# Shaping a nanobody interface on an archaeal PIN domain

The surface of this PIN domain-containing protein, from the DPANN group, poses a problem of mixed chemistry. Nonpolar side chains lie among charged and polar groups on helices, strands and loops, so a binder must cover greasy patches without burying polar atoms unpaired. Here the binder is a 118-residue nanobody. Every structure and outcome described, and so every statement about binding, is computed rather than measured.

Target sequence: MDFVIDANILFAALIKNSTTSALLFNQNLNLFAPEFILEEFMKYHEVILHKTNRTKDELSSIINLLHQIITIVPQEEYQQFIEKAKSICPDEKDEMYFALALKLNFAVWSNDRKLKEQEEIKVLNTKEVLERLP

Starting nanobody: EVQLVESGGGLVQPGGSLRLSCTASGMGGNFIIQGWYRQAPGNQRELAATIFNRGVASYADSVKGRFTISRDKNTVYLQMNSLKPEDTAVYYCHLFLIVSLMEPEHYWGQGTQVTVSS

This is the structural model for those sequences.
């Protein structure tokens, strides 16, 4: 199953020992994120370091591992879909994730219920993702 | 220092084939996404094909079924079949790297001319 993940899915996995962490490594999932997620990560990486009690080098090592399981897509690939994403996305902070989902024709994995307030892109929360795994 | 060397362009008749190659060097150990973009005179640069770090390929609608992107180590190929005059453009190799702390880096080749004309 193929998903675009939002920043909060990534951050939840990095901060919490949770179902989200286990799902990121599930072999039945192909996970994609827009390059924009890197800007959000850089904005919040100090908070992530503090909450996880990790050094900068330890976080860098984890991020290198996550590159093997999450495909980061350069902005040039989804840039043409940003205008449409703006017109349908209920939450301005998630427009880039919708743009990538339109480009790839994939569902979005997000726990933001506001994103379900449109019908063009399928949005699944973590529970719904779990229910679809074998 | 990251460097991209493109080759394989040229003049070809409609219906012909070309194979572009792009060899990247000077990269770190991070996974990379490589793609081919093209720019016809008077137009903006547009995506033709991309190969993602897991080998998944994506194509523009205008080339789907005619172009095939593939990767062998540090070299990305674009096999261009059933070429049309509207495929005439400068083709640019694009490399996307993520370095420490998810810092993105973008690299572009110098471009290779593809001309399709009778």
């Amino acid at each position: 199953m193929d998903f675009v993940i939002d920043a909060n899915i990534l951050f939840a996995a990095l901060i919490k020992n949770s179902t989200t962490s286990a799902l990121l490594f599930n072999q039945n999932l192909n996970l994609f994120a827009p390059e924009f997620i890197l800007e959000e990560f850089m904005k919040y990486h100090e908070v992530i370091l503090h909450k996880t009690n990790r050094t900068k080098d330890e976080l860098s090592s984890i991020i290198n591992l996550l590159h093997q399981i999450i495909t980061i897509v350069p902005q040039e690939e989804y840039q043409q879909f940003i205008e449409k994403a703006k017109s349908i996305c209920p939450d301005e902070k998630d427009e880039m994730y919708f743009a990538l989902a339109l480009k790839l024709n994939f569902a979005v994995w997000s726990n933001d219920r506001k994103l379900k307030e449109q019908e063009e892109i399928k949005v699944l929360n973590t529970k719904e993702v779990l229910e679809r795994l074998p | 220092e990251v460097q991209l060397v493109e080759s394989g362009g040229g003049l070809v008749q409609p219906g012909g084939s070309l194979r572009l190659s792009c060899t990247a060097s000077g990269m770190g150990g991070n996974f990379i996404i490589q793609g081919w973009y093209r720019q016809a005179p008077g137009n903006q640069r547009e995506l033709a094909a991309t190969i993602f770090n897991r080998g998944v390929a994506s194509y523009a609608d205008s080339v789907k079924g005619r172009f095939t992107i593939s990767r062998d180590k540090n070299t990305v190929y674009l096999q261009m079949n059933s070429l049309k005059p509207e495929d005439t453009a400068v083709y640019y190799c694009h490399l996307f790297l993520i370095v420490s702390l998810m810092e993105p880096e973008h690299y572009w080749g110098q471009g290779t001319q593809v001309t399709v004309s009778s």

Numbering is sequential along each chain and follows no antibody scheme. All changes are in the nanobody, and each design is built on and compared with the baseline, the best design so far. The first baseline is the starting sequence, which has no reliably predicted position on the target.

## CDR2 and its neighboring loops

N30L+R54F, in CDR1 and CDR2 respectively, is disfavored by the calculation. Two polar side chains become hydrophobic, but the binder's placement remains uncertain, so no contact explains the result.

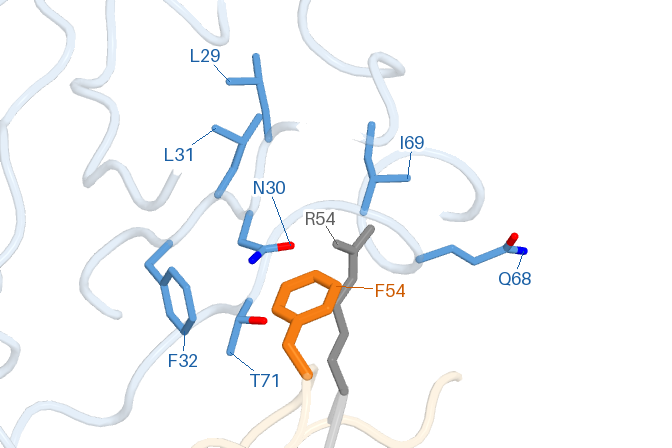
R54F near target L29, N30 and F32, with the old side chain in gray, the new one in orange and target residues in blue. Here and below, any dashes link polar atoms that lie close in one sampled model; only those that persist from model to model count as bonds in the text.

The calculation disfavors F52M+S58R. Within CDR2, a flexible chain replaces an aromatic ring and a long cation replaces a small hydroxyl, without yielding a dependable pose.

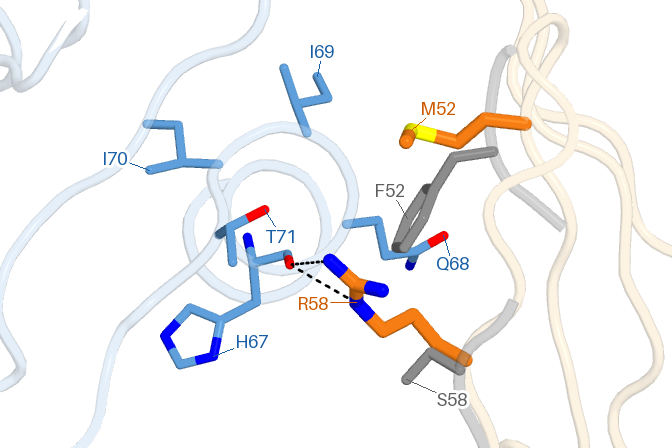
F52M+S58R near target H67 to T71, with the old binder laid onto the new pose.

S58R+P104A is also disfavored. The same arginine now accompanies the removal of a proline constraint from CDR3. Placement is again unresolved, and neither change can be blamed alone.

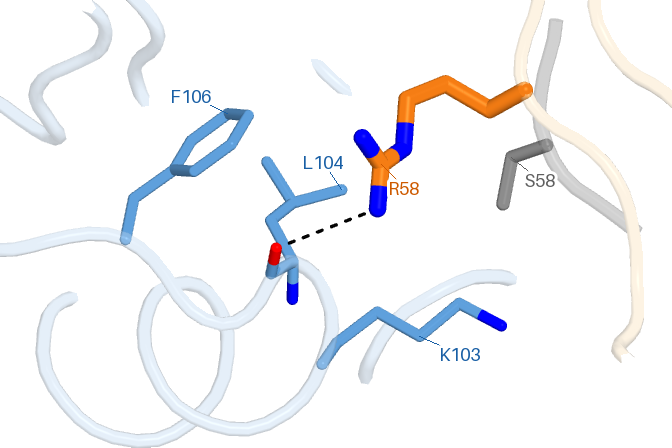
S58R near target K103, L104 and F106.

For F52V+N53D, the calculation comes out unfavorable. CDR2 loses bulk and acquires a negative charge, with no trustworthy contacts to interpret.

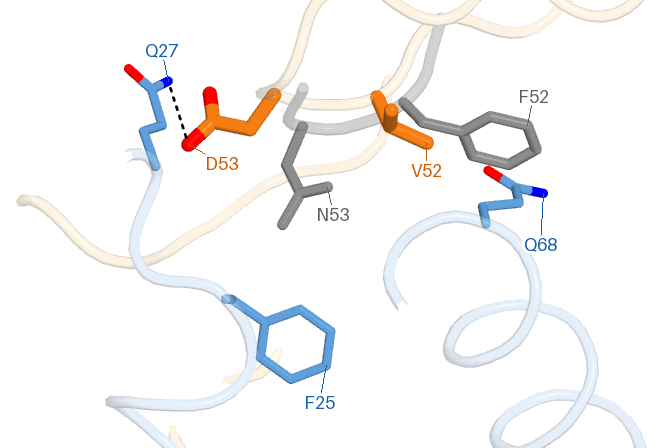
F52V+N53D near target F25, Q27 and Q68, with the old binder laid onto the new pose.

F52I+N53K is likewise disfavored. An aliphatic residue beside a positive charge still leaves the complex ill-defined.

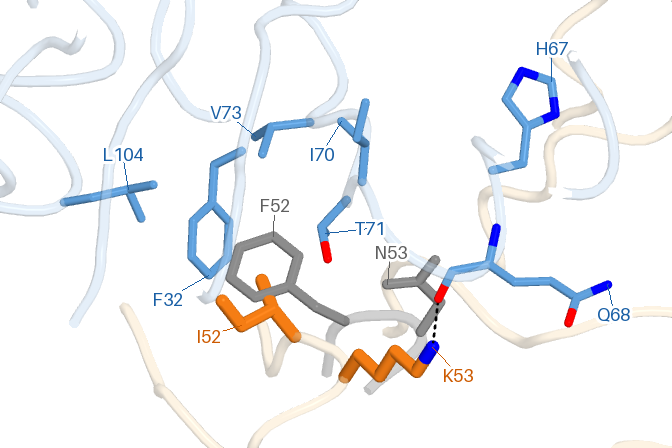
F52I+N53K near target F32, H67, Q68, I70 and T71.

The calculation goes against I33V+P104Y, which trims a CDR1 side chain and puts an aromatic ring in CDR3. No pose settles, and the starting sequence remains the baseline.

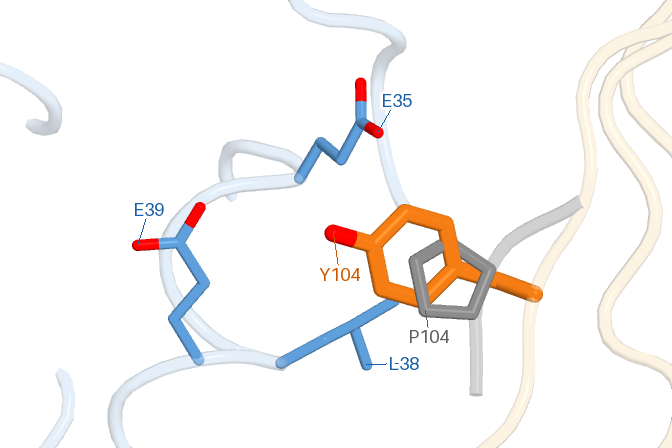
P104Y near target E35, L38 and E39.

N53R+F96Y is favored by the calculation and becomes the baseline. A well-defined complex now appears. In CDR2, R53 hydrogen-bonds to the backbone of target H67, Q68 and I70, bonds to target T71, and lies against target Q68 and I69. In CDR3, Y96 rests against target E35 and P74 and hydrogen-bonds to the glutamate. Arginine's spread of donors suits a cluster of backbone carbonyls, while tyrosine supplies a hydroxyl that phenylalanine lacks. Either or both may fix the pose.

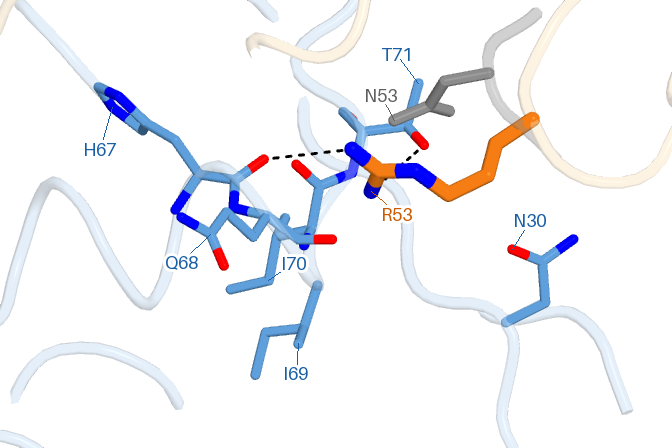
N53R near target N30 and H67 to T71, with the old binder laid onto the new pose.

## The central strands and their margins

The calculation favors F52Y+I98R, and both changes carry forward. Binder F52 covers target F32, T71, V73, E77 and L104. Y52 keeps all but the T71 contact and adds a hydrogen bond to target E77, while binder T50 loses its bond to that glutamate. In CDR3, I98 touches target H67 and I72, whereas R98 retains I72 and forms a salt bridge with target E35. Both new side chains combine nonpolar contact with a partner for an acid, which plausibly explains the gain.

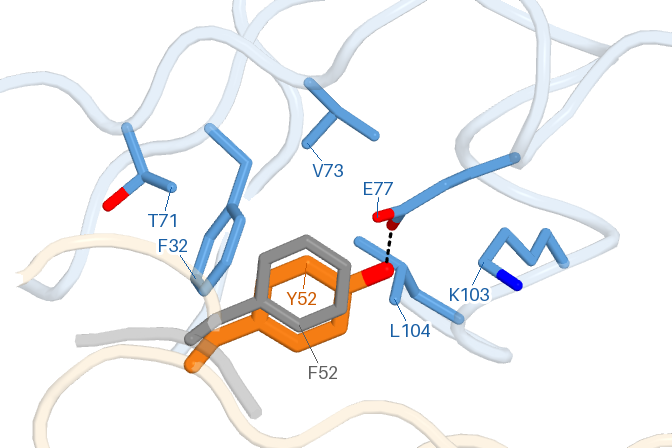
F52Y near target F32, T71, V73, E77, K103 and L104.

Y52M+S100H is neither favored nor disfavored, so the baseline stands. M52 covers the same nonpolar patch as Y52 but gives up the hydrogen bond to target E77, which binder T50 regains. In CDR3, S100 only grazes target N64 and H67, and H100 makes no lasting contact. Elsewhere, binder Y59 and R98 gain backbone hydrogen bonds with target K103 and H67 respectively, while binder R53 loses some contact with target H67 and Q68. These exchanges may cancel, suggesting that the tyrosine hydroxyl is replaceable.

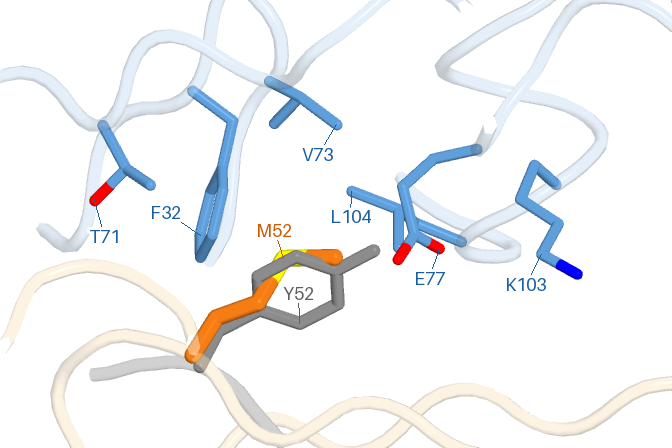
Y52M near target F32, T71, V73, E77, K103 and L104.

R53K+L101K is strongly disfavored. Of the arginine's network, K53 keeps only the bond to the target Q68 backbone. In CDR3, L101 sits against target L38, I63 and H67, but K101 finds no steady partner, and a new contact between binder R98 and target H67 does not compensate. Positive charge alone seems insufficient at position 53 and poorly suited to the nonpolar surroundings of 101, although the two costs cannot be separated.

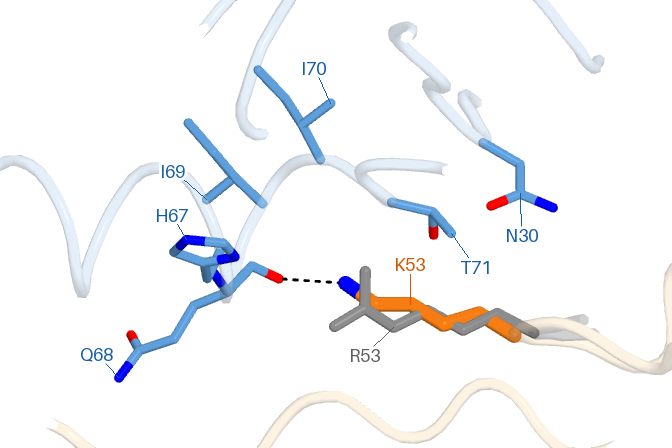
R53K near target N30 and H67 to T71.

The calculation weighs heavily against Y52H+R53H, and the complex is no longer reliably placed. Histidine is more polar than Y52, which covers the patch around target F32, and shorter than R53, which reaches the target backbone. Both sets of contacts probably suffer.

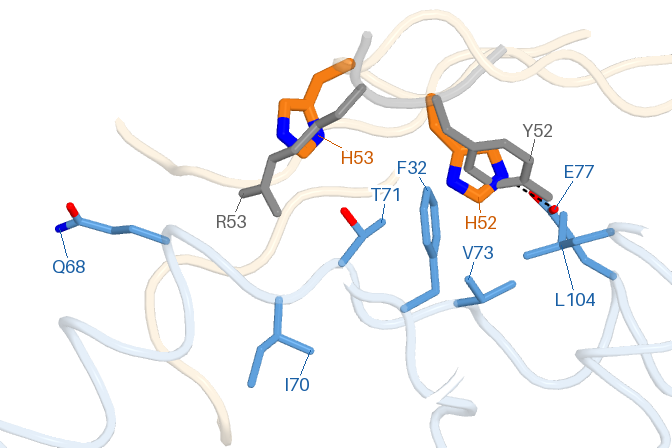
Y52H+R53H near target F32, Q68, I70, T71, V73 and L104.

I32E+Y52R, too, is strongly disfavored and loses the defined pose. Binder I32, in CDR1, has no persistent target contact in the baseline. A charge on the patch that Y52 covers is thus the likelier cause, though E32 could disturb its own loop.

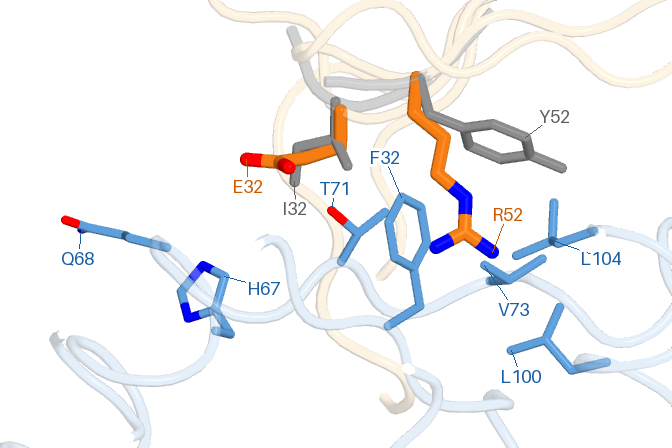
Y52R+I32E near target F32, T71, V73 and L104, with the variant laid onto the earlier design's pose.

## CDR3 and the target helices

L101I+P104Y is favored and becomes the baseline. L101 contacts target L38, I63 and H67, while I101 lies against target S60 and I63 and makes a backbone hydrogen bond with H67. P104 has no stable contact, but Y104 covers target L38, H67 and I72 and hydrogen-bonds to H67. Binder R98 exchanges its salt bridge with target E35 for contact and a hydrogen bond with target N64, and binder T50 bonds to target E77 again.

Fuller coverage of the helices appears to outweigh the lost salt bridge. P104Y is disfavored alongside I33V in the starting sequence, so its value may depend on an established pose or on the accompanying change.

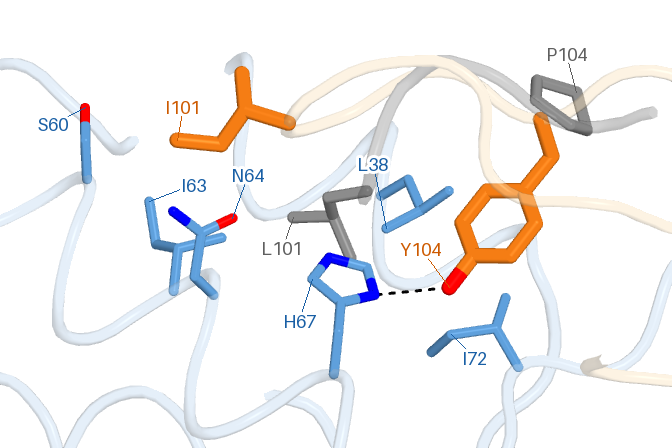
L101I+P104Y near target L38, S60, I63, N64, H67 and I72.

Y96V+H106M is strongly disfavored by the calculation. V96 still touches target P74 but loses the tyrosine's hydrogen bond to target E35 and its contact with I72. Later in CDR3, M106 keeps the histidine's contact with target P74 and adds E76. The wider interface shifts: binder I33 moves from target T71 and V73 to E77, binder L47 leaves target E77, and binder Y37 and V56 reach target K103 and N30 respectively. The pattern suggests that Y96 helps hold the binder in register, although M106 may contribute to the loss.

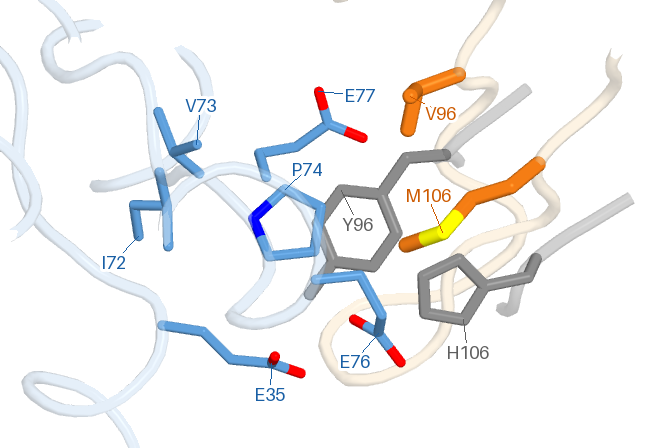
Y96V+H106M near target E35, I72, V73, P74, E76 and E77.

## The flanks of CDR2

The calculation disfavors T50V+S58G, leaving the baseline unchanged. Binder T50 touches and hydrogen-bonds to target E77, whereas the similarly sized V50 only brushes target E77 and K103. Binder S58 bonds to target K103, but G58 makes no lasting contact, and binder Y52 also slips off target V73. Removing both hydroxyls probably leaves these charged target residues less well paired.

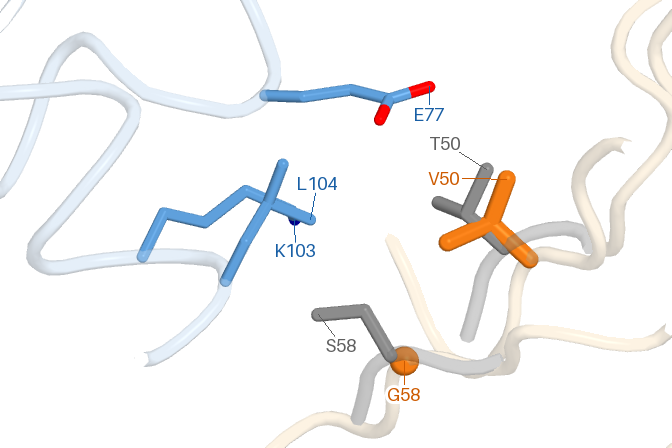
T50V+S58G near target E77, K103 and L104.

## The assembled interface

The best design overall carries F52Y+N53R+F96Y+I98R+L101I+P104Y. The calculation strongly favors it over the starting sequence and places it on the target with confidence.

Final nanobody: EVQLVESGGGLVQPGGSLRLSCTASGMGGNFIIQGWYRQAPGNQRELAATIYRRGVASYADSVKGRFTISRDKNTVYLQMNSLKPEDTAVYYCHLYLRVSIMEYEHYWGQGTQVTVSS

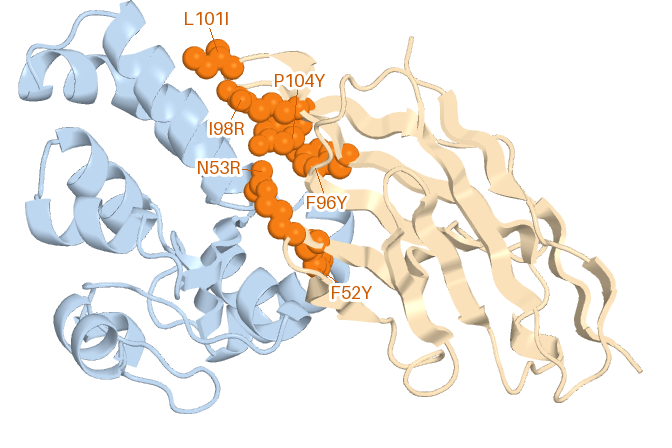
The whole final complex, with the target in pale blue, the binder in pale orange and side chains that differ from the start as orange spheres.

## What this target wants from a binder

In CDR2, the predictions favor arginine at binder position 53, facing the backbone of target H67 and I70 and residue T71. Position 52 calls for a large, uncharged side chain over target F32, V73 and L104: tyrosine serves, and methionine appears tolerated. Small hydroxyl residues at 50 and 58 suit target E77 and K103. Binder R54 also bonds to the backbone of target Q27 and L29, and binder V56 covers target F32 and F106.

In CDR3, the predictions favor tyrosine at 96 against target E35, I72 and P74, and arginine at 98, which ends up beside target N64 and H67. Binder I101, M102 and Y104 provide largely nonpolar cover for target L38, F41, I63 and I72.

The predictions argue against charge at 52 or 101, histidine at 52, lysine or histidine in place of R53, a small residue at 96, and removal of the hydroxyls at 50 and 58. Because changes come in pairs, these preferences are inferences about individual positions. Together they point to a binder that covers the nonpolar patches and supplies hydrogen-bond partners along their edges.